The target was a mannose-6-phosphate isomerase-like protein (cupin superfamily) from Bacillota.

Target sequence: MNYYRGISSTDYGPLSFATNVEHETKRNQNFRTALWTGSNLQMTVMCIPVYGEIGIEVHHNTDHILSVKEGQGLVKIGNYVDRLDFQQHLSAGDTIFIPAGVWHNIINSGKSPLRLSSVYAPPAHPRGTVHRTKEEEREGY

Starting nanobody (VHH) sequence: QLQLVESGGGLVQAGGSMRLSCAASRNVDLDAAGWHRQAPGKQRELVAKIVDGYTIYADSVKGRFTISRDNTKNTVYLQMNSLKVEDTAVYYCAAKITGELGPYWGQGTQVTVSS

The predicted pose of the binder on its target:
Amino acid sequence: MNYYRGISSTDYGPLSFATNVEHETKRNQNFRTALWTGSNLQMTVMCIPVYGEIGIEVHHNTDHILSVKEGQGLVKIGNYVDRLDFQQHLSAGDTIFIPAGVWHNIINSGKSPLRLSSVYAPPAHPRGTVHRTKEEEREGY
Amino acid sequence: QLQLVESGGGLVQAGGSMRLSCAASRNVDLDAAGWHRQAPGKQRELVAKIVDGYTIYADSVKGRFTISRDNTKNTVYLQMNSLKVEDTAVYYCAAKITGELGPYWGQGTQVTVSS
């Protein structure tokens, strides 16, 4: 039995688990939902509203892979929080690889929700994390 | 607190042109700006959006409408050409300020296209 009450029952880690990530990502309505958290990897699925963004962030000890499943985004990447010099438009099927220590943001540049899957190595969020909105990320749990 | 004020709406004949303006009440950095519209009995829909010069349009207006920004005047424009009766709606400006949650909305301006 899982002991993490008040956290989504949709984090299936660390058990062996097979699923369709496109389906999980497209049906997710939260800003972030942890899908599978293990010892070395974590997958989340995300939904960024039409005027939304991930927000400028960095993971100093975690590599990060983001895959667009639906919608359009503008990724910004740089070595400094105030200098995100690399920019690229992303659409469904595109994937961005972000090393530890690299500042980044993704802004929804489309007309519909931007739906992403994300992999962190090692995990970046608590097991079972659910953020209904971006604001809940800042408020913590 | 930011206020967005739309102007330029009114009555126009089908096939005509009109430019809407959305002025911000103060100088701010915007992540995104857009125009939405709502016809009677329908949901509000996105018409056009601009993010760092990247633009996107609803299929129904592509090729006819153009969104642009003038950062020196804190103003977002919607140039509407080849207007159709189906374009009749209240048009709303929206803007997202850098570092803030949620967009700000204007009060709306009526556009009526007559045949």

All structures and binding effects described here were computed, not measured.

## Mutant 1: G34W

The binder's Gly34, in CDR1, only grazed target Tyr51. The binder bearing G34W was predicted to underperform the starting design by a wide margin. It could not be placed reliably on the target, possibly because this position had no room for an indole ring.

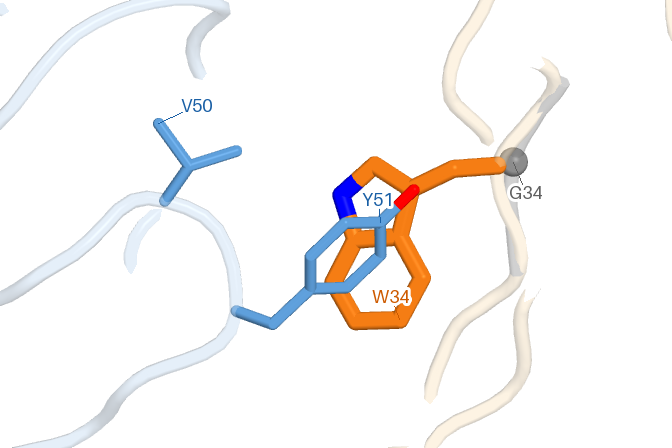
G34W is overlaid on the earlier pose, with the old residue gray, the new side chain orange, and target Val50 and Tyr51 blue. In every panel, a dashed line is a polar contact in that particular model; the discussion ignores those that don't recur across predictions.

## Mutant 2: D31L

Asp31 in CDR1 held its negative charge close to target Glu53. Against the starting design, the D31L variant won decisively on predicted affinity and became the current lead. Leu31 rested against target Glu53 and Ile107, and binder Val51 also reached Ile107, although binder Lys96 lost its salt bridge to Glu53. Trading charge repulsion for hydrophobic contact probably outweighed that loss.

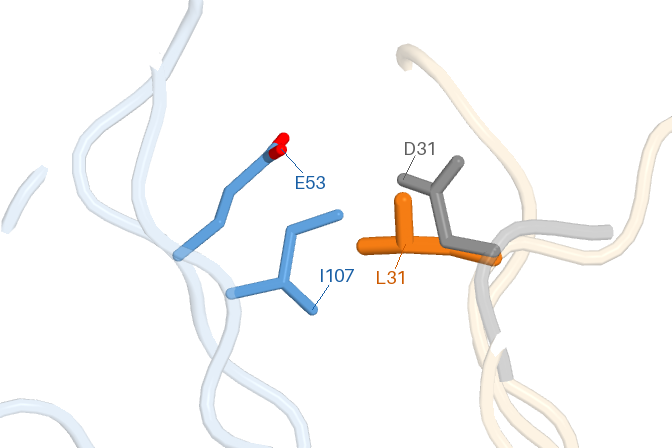
D31L is shown with target Glu53 and Ile107.

## Mutant 3: Y54S

Tyr54 in CDR2 lay against target His89. After Y54S, the predicted affinity was lower than the current lead's. Serine hardly reached the histidine, which suggested that the aromatic ring had supplied useful packing.

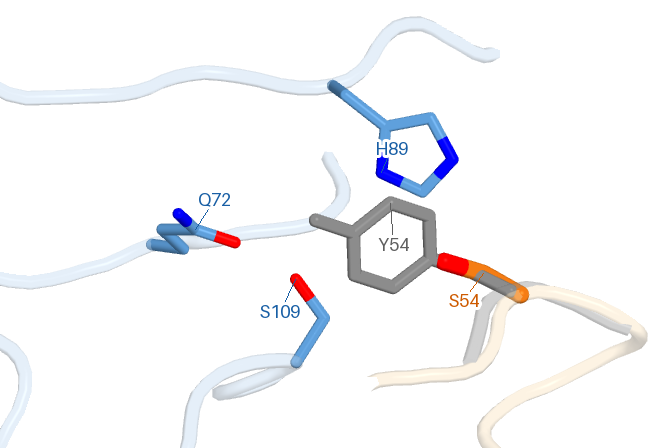
Y54S is shown with target Gln72, His89 and Ser109.

## Mutant 4: A33V

Ala33 in CDR1 made only marginal contact with target Tyr51. The binder bearing A33V underperformed the current lead in the predictions. Valine engaged Tyr51 no better, and binder Lys49 lost a hydrogen bond to target Asn108. Branching next to the backbone may have disturbed the neighbouring residues.

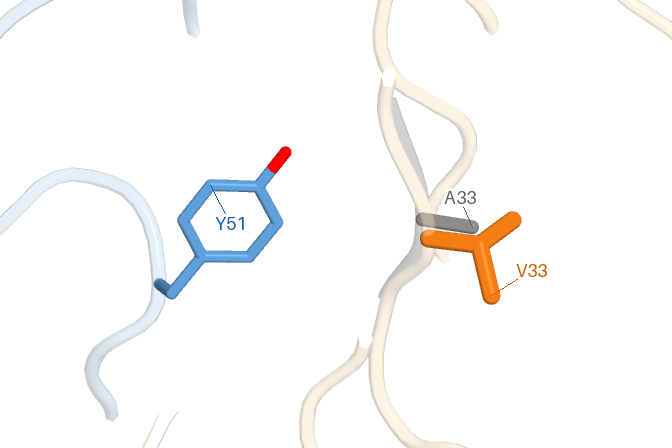
A33V appears beside target Tyr51.

## Mutant 5: K49N

Lys49 in CDR2 hydrogen-bonded to the target backbone at Val50, Asn108 and Gly110, bonded further to Asn108, and leaned on Val50, Tyr51 and Ser109. Against the current lead, the K49N variant lost heavily on predicted affinity. Only the bond to Gly110 survived. Asparagine was probably too short to replace an amine that reached several backbone carbonyls at once.

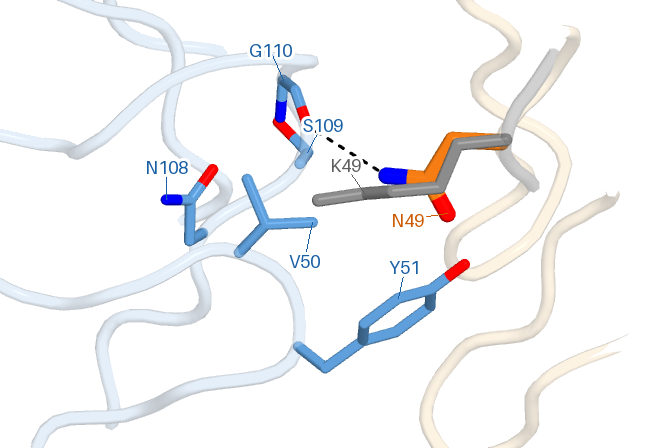
K49N is shown among target Val50, Tyr51, Asn108, Ser109 and Gly110.

## Mutant 6: D52T

Asp52 in CDR2 formed a salt bridge with target Lys76 and touched target Leu74. After D52T, the computed affinity was far below the current lead's. No dependable binding geometry emerged, but losing the charge pair was a plausible cause.

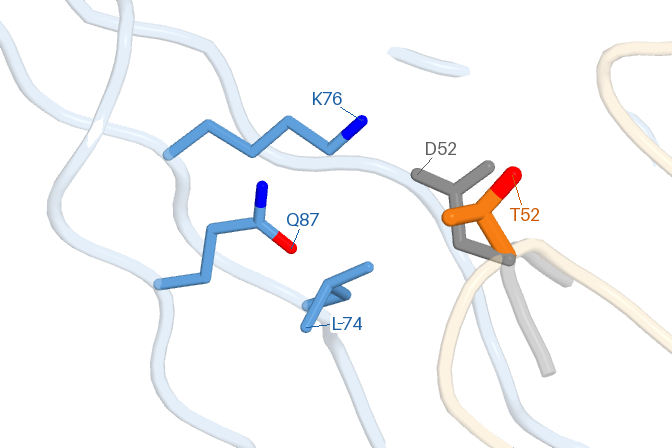
D52T is overlaid on the earlier pose near target Leu74, Lys76 and Gln87.

## Mutant 7: A33E

This replacement put glutamate at binder Ala33, which had just brushed target Tyr51. The binder bearing A33E was predicted to perform like the current lead and was not kept. Glu33 remained peripheral, while binder Lys96 gained a hydrogen bond to the Tyr51 backbone and binder Lys62 approached the like-charged target Lys111. These effects may have cancelled.

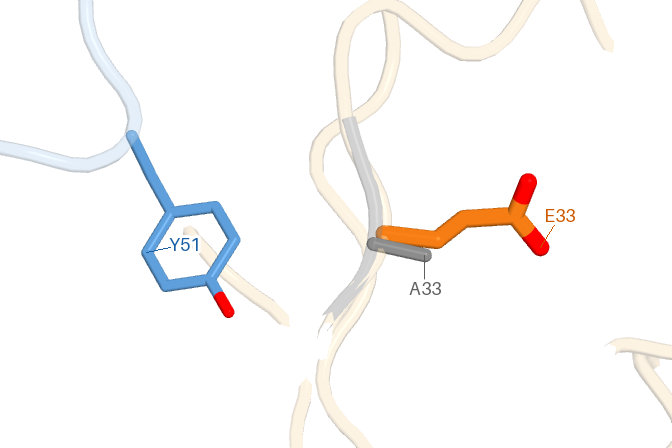
A33E appears beside target Tyr51.

## Mutant 8: L31Y

The current lead's Leu31 contacted target Glu53 and Ile107. Against that lead, the L31Y variant lost badly on modelled affinity. Its position on the target was uncertain, perhaps because the larger, rigid ring could not fit where leucine had.

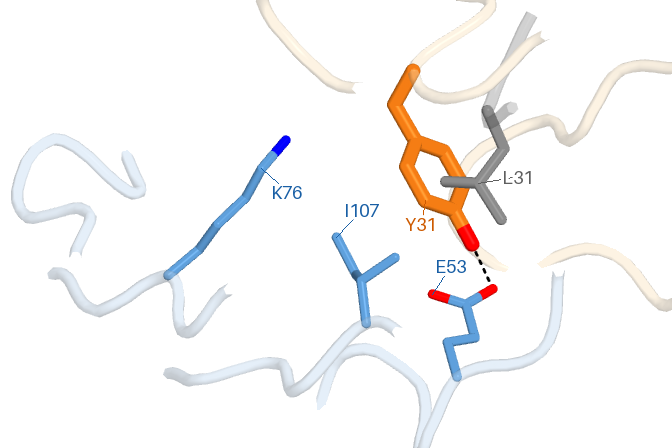
L31Y is shown with target Glu53, Lys76 and Ile107.

## Mutant 9: V51A

Val51 in CDR2 sat against target Ile107 and Ser109. After V51A, the predicted affinity was much lower than the current lead's. Alanine held no consistent contact, binder Leu31 left Ile107, and binder Lys49 lost a hydrogen bond to target Asn108. A new salt bridge from binder Lys96 to target Glu135 did not compensate. Valine seemed to support its neighbours' contacts as well as its own.

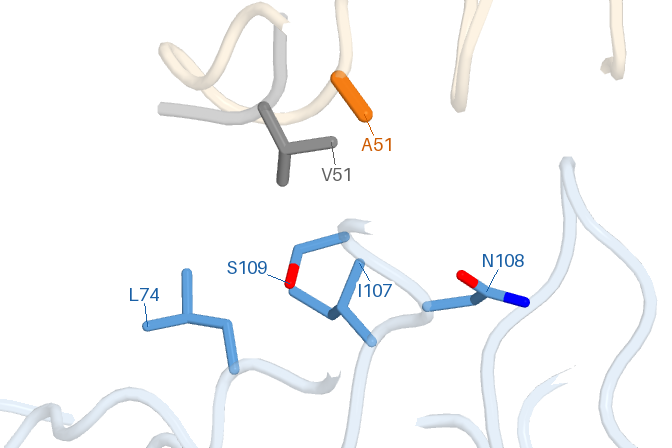
V51A is shown among target Leu74, Ile107, Asn108 and Ser109.

## Mutant 10: Y54T

Threonine replaced binder Tyr54, whose ring met target His89. The binder bearing Y54T was predicted to fall far short of the current lead. Thr54 merely skimmed target His89 and Ser109, so a small hydroxyl-bearing side chain apparently could not stand in for the ring. The contacts did not explain why it fared worse than serine.

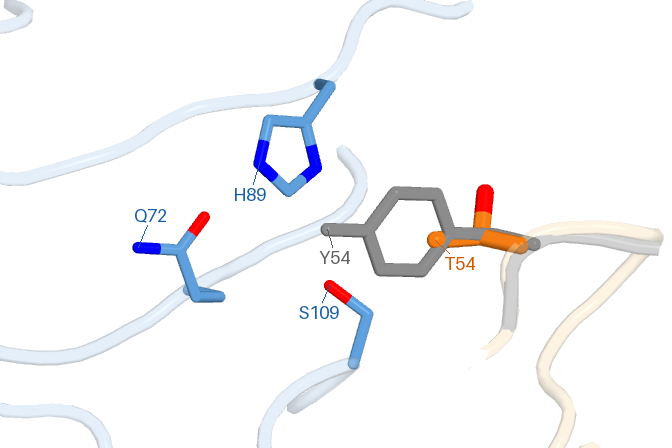
Y54T is shown with target Gln72, His89 and Ser109.

## Mutant 11: P103N

Pro103 in CDR3 bordered target Tyr51. Against the current lead, the P103N variant lost on predicted affinity. Asparagine still touched Tyr51, so the contacts offered no explanation, though proline's rigidity may have helped shape the loop.

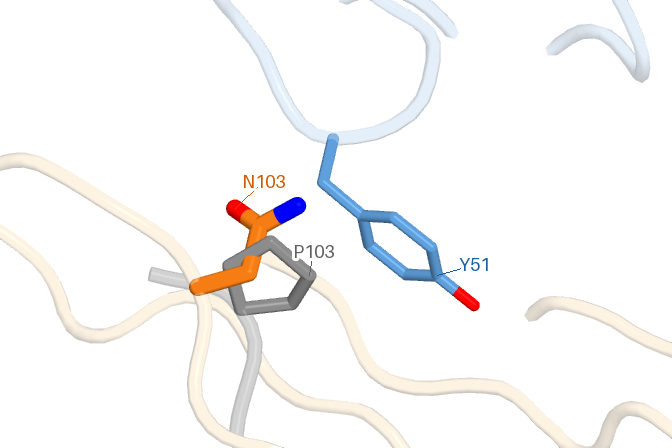
P103N appears beside target Tyr51.

## Mutant 12: I56D

Ile56 in CDR2 lay along target Gly110 and Lys111. After I56D, the predicted affinity was higher, and this mutant, which retained D31L, became the current lead. Aspartate kept both contacts and added a hydrogen bond to the Lys111 backbone, while binder Lys49 shifted its packing from target Tyr51 to Gly110. The new bond, and a negative charge near lysine, probably suited this loop.

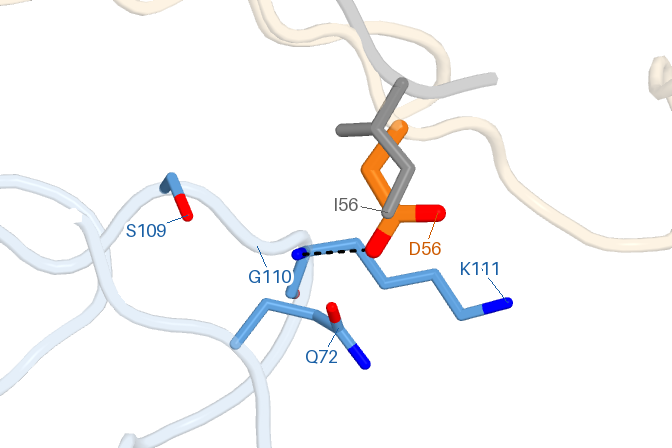
I56D is shown with target Gln72, Ser109, Gly110 and Lys111.

## Mutant 13: D52H

In the new lead, Asp52 still paired with target Lys76 and contacted target Leu74. The binder bearing D52H greatly underperformed that lead in the calculations. No trustworthy complex was obtained. Histidine, bulkier and lacking a negative charge, was presumably a poor partner for lysine.

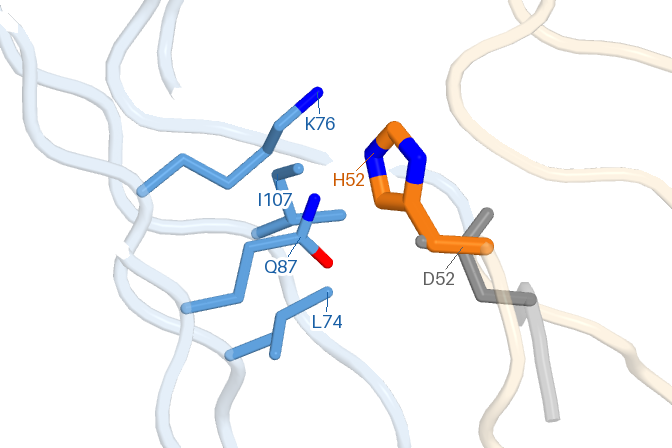
D52H is shown among target Leu74, Lys76, Gln87 and Ile107.

## Mutant 14: D52G

Glycine removed the binder's Asp52 side chain, which had engaged target Leu74 and Lys76. Against the current lead, the D52G variant lost by a large margin on predicted affinity. The salt bridge vanished and Gly52 scarcely met Leu74, although binder Val51 picked up that contact. Together with threonine and histidine, this pointed to the missing carboxylate more than to size.

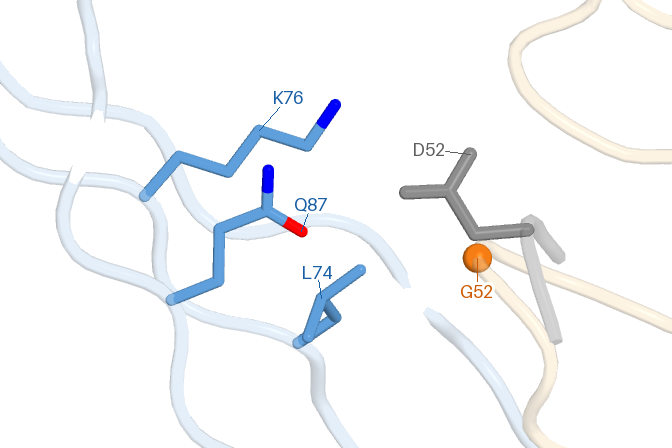
D52G is shown with target Leu74, Lys76 and Gln87.

## Mutant 15: L101A

Leu101 in CDR3 rested on Glu135 in a target helix. After L101A, the expected affinity was about the same, and the current lead stayed. Alanine gave up most of the contact, suggesting that leucine's packing against this charged residue contributed little.

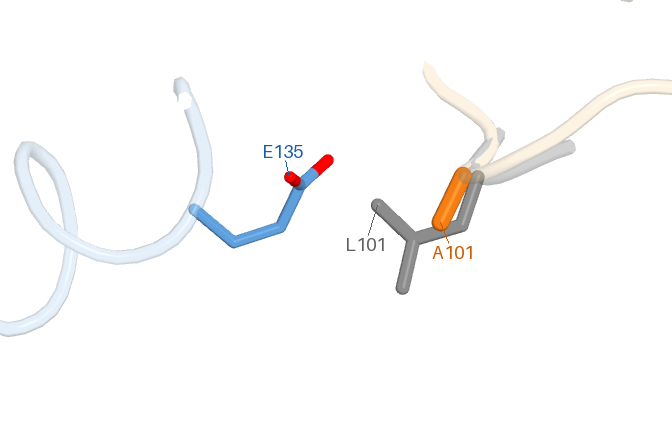
L101A appears beside target Glu135.

## Mutant 16: A32I

Ala32 in CDR1 touched target Tyr51. The binder bearing A32I performed like the current lead in the predictions and was not carried forward. Isoleucine kept Tyr51 and reached target Ile107. Target Glu53 also gained packing and a salt bridge from binder Lys96, plus a hydrogen bond from the binder's Gly99 backbone. Why these extra contacts brought no benefit was unclear.

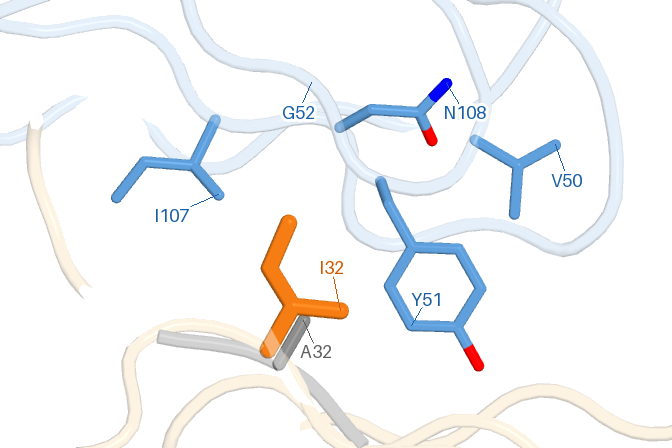
A32I is shown among target Val50, Tyr51, Gly52, Ile107 and Asn108.

## Mutant 17: D56W

The binder's Asp56 contacted target Gly110 and Lys111 and hydrogen-bonded to the latter's backbone. After D56W, the predicted affinity was lower than the current lead's. Tryptophan kept only the packing against Lys111. Binder Lys49 moved from target Gly110 to Tyr51, and binder Asp52 and Tyr54 both left target Leu74, although Tyr54 gained a hydrogen bond to target His89 and contact with Ser109. The lost backbone bond and the added bulk probably both mattered.

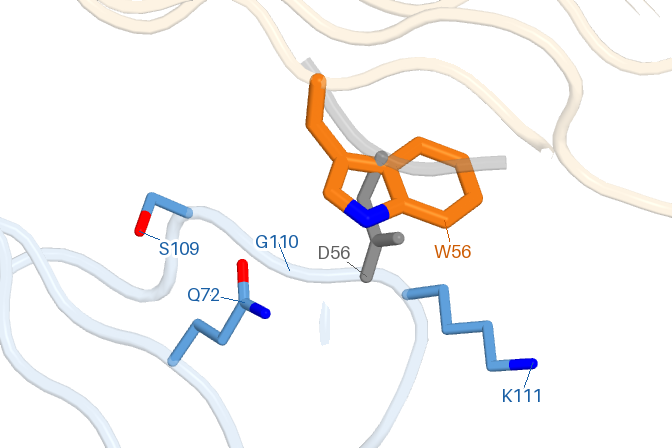
D56W is shown with target Gln72, Ser109, Gly110 and Lys111.

## The final lead

The best design overall carried D31L and I56D. Its predicted binding was far better than the starting design's, and its interface was modelled with confidence.

Final sequence: QLQLVESGGGLVQAGGSMRLSCAASRNVDLLAAGWHRQAPGKQRELVAKIVDGYTDYADSVKGRFTISRDNTKNTVYLQMNSLKVEDTAVYYCAAKITGELGPYWGQGTQVTVSS

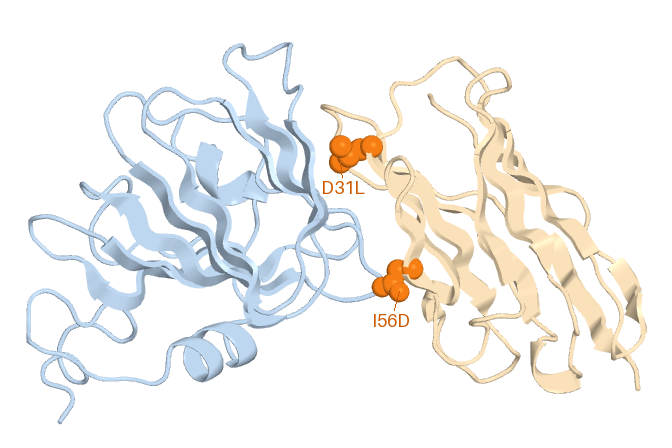
The final complex is shown with the target pale blue, the binder pale orange, and the D31L and I56D side chains as orange spheres.

## What the predictions favored

Much of the modelled interface depended on CDR2. The predictions favored a long lysine at binder position 49 to bond with the target backbone, valine at 51 for packing, aspartate at 52 opposite target Lys76, and an aromatic ring at 54 against target His89. At binder position 56 they preferred aspartate, which bonded to the backbone of target Lys111, over isoleucine or tryptophan.

In CDR1, they favored a medium-sized hydrophobic residue at 31, beside target Glu53 and Ile107, and glycine over tryptophan at 34. Target Tyr51 was surrounded by binder Ala32, Gly34, His36, Leu46, Ala94, Lys96 and Pro103, though not all of these were varied. Binder positions 32 and 101 tolerated the replacements tried, without gain.

In the binder, the predictions argued against aspartate or a large ring at 31, valine at 33, bulk at 34, shorter side chains at 49, 51 or 54, loss of the negative charge at 52, and asparagine in place of Pro103.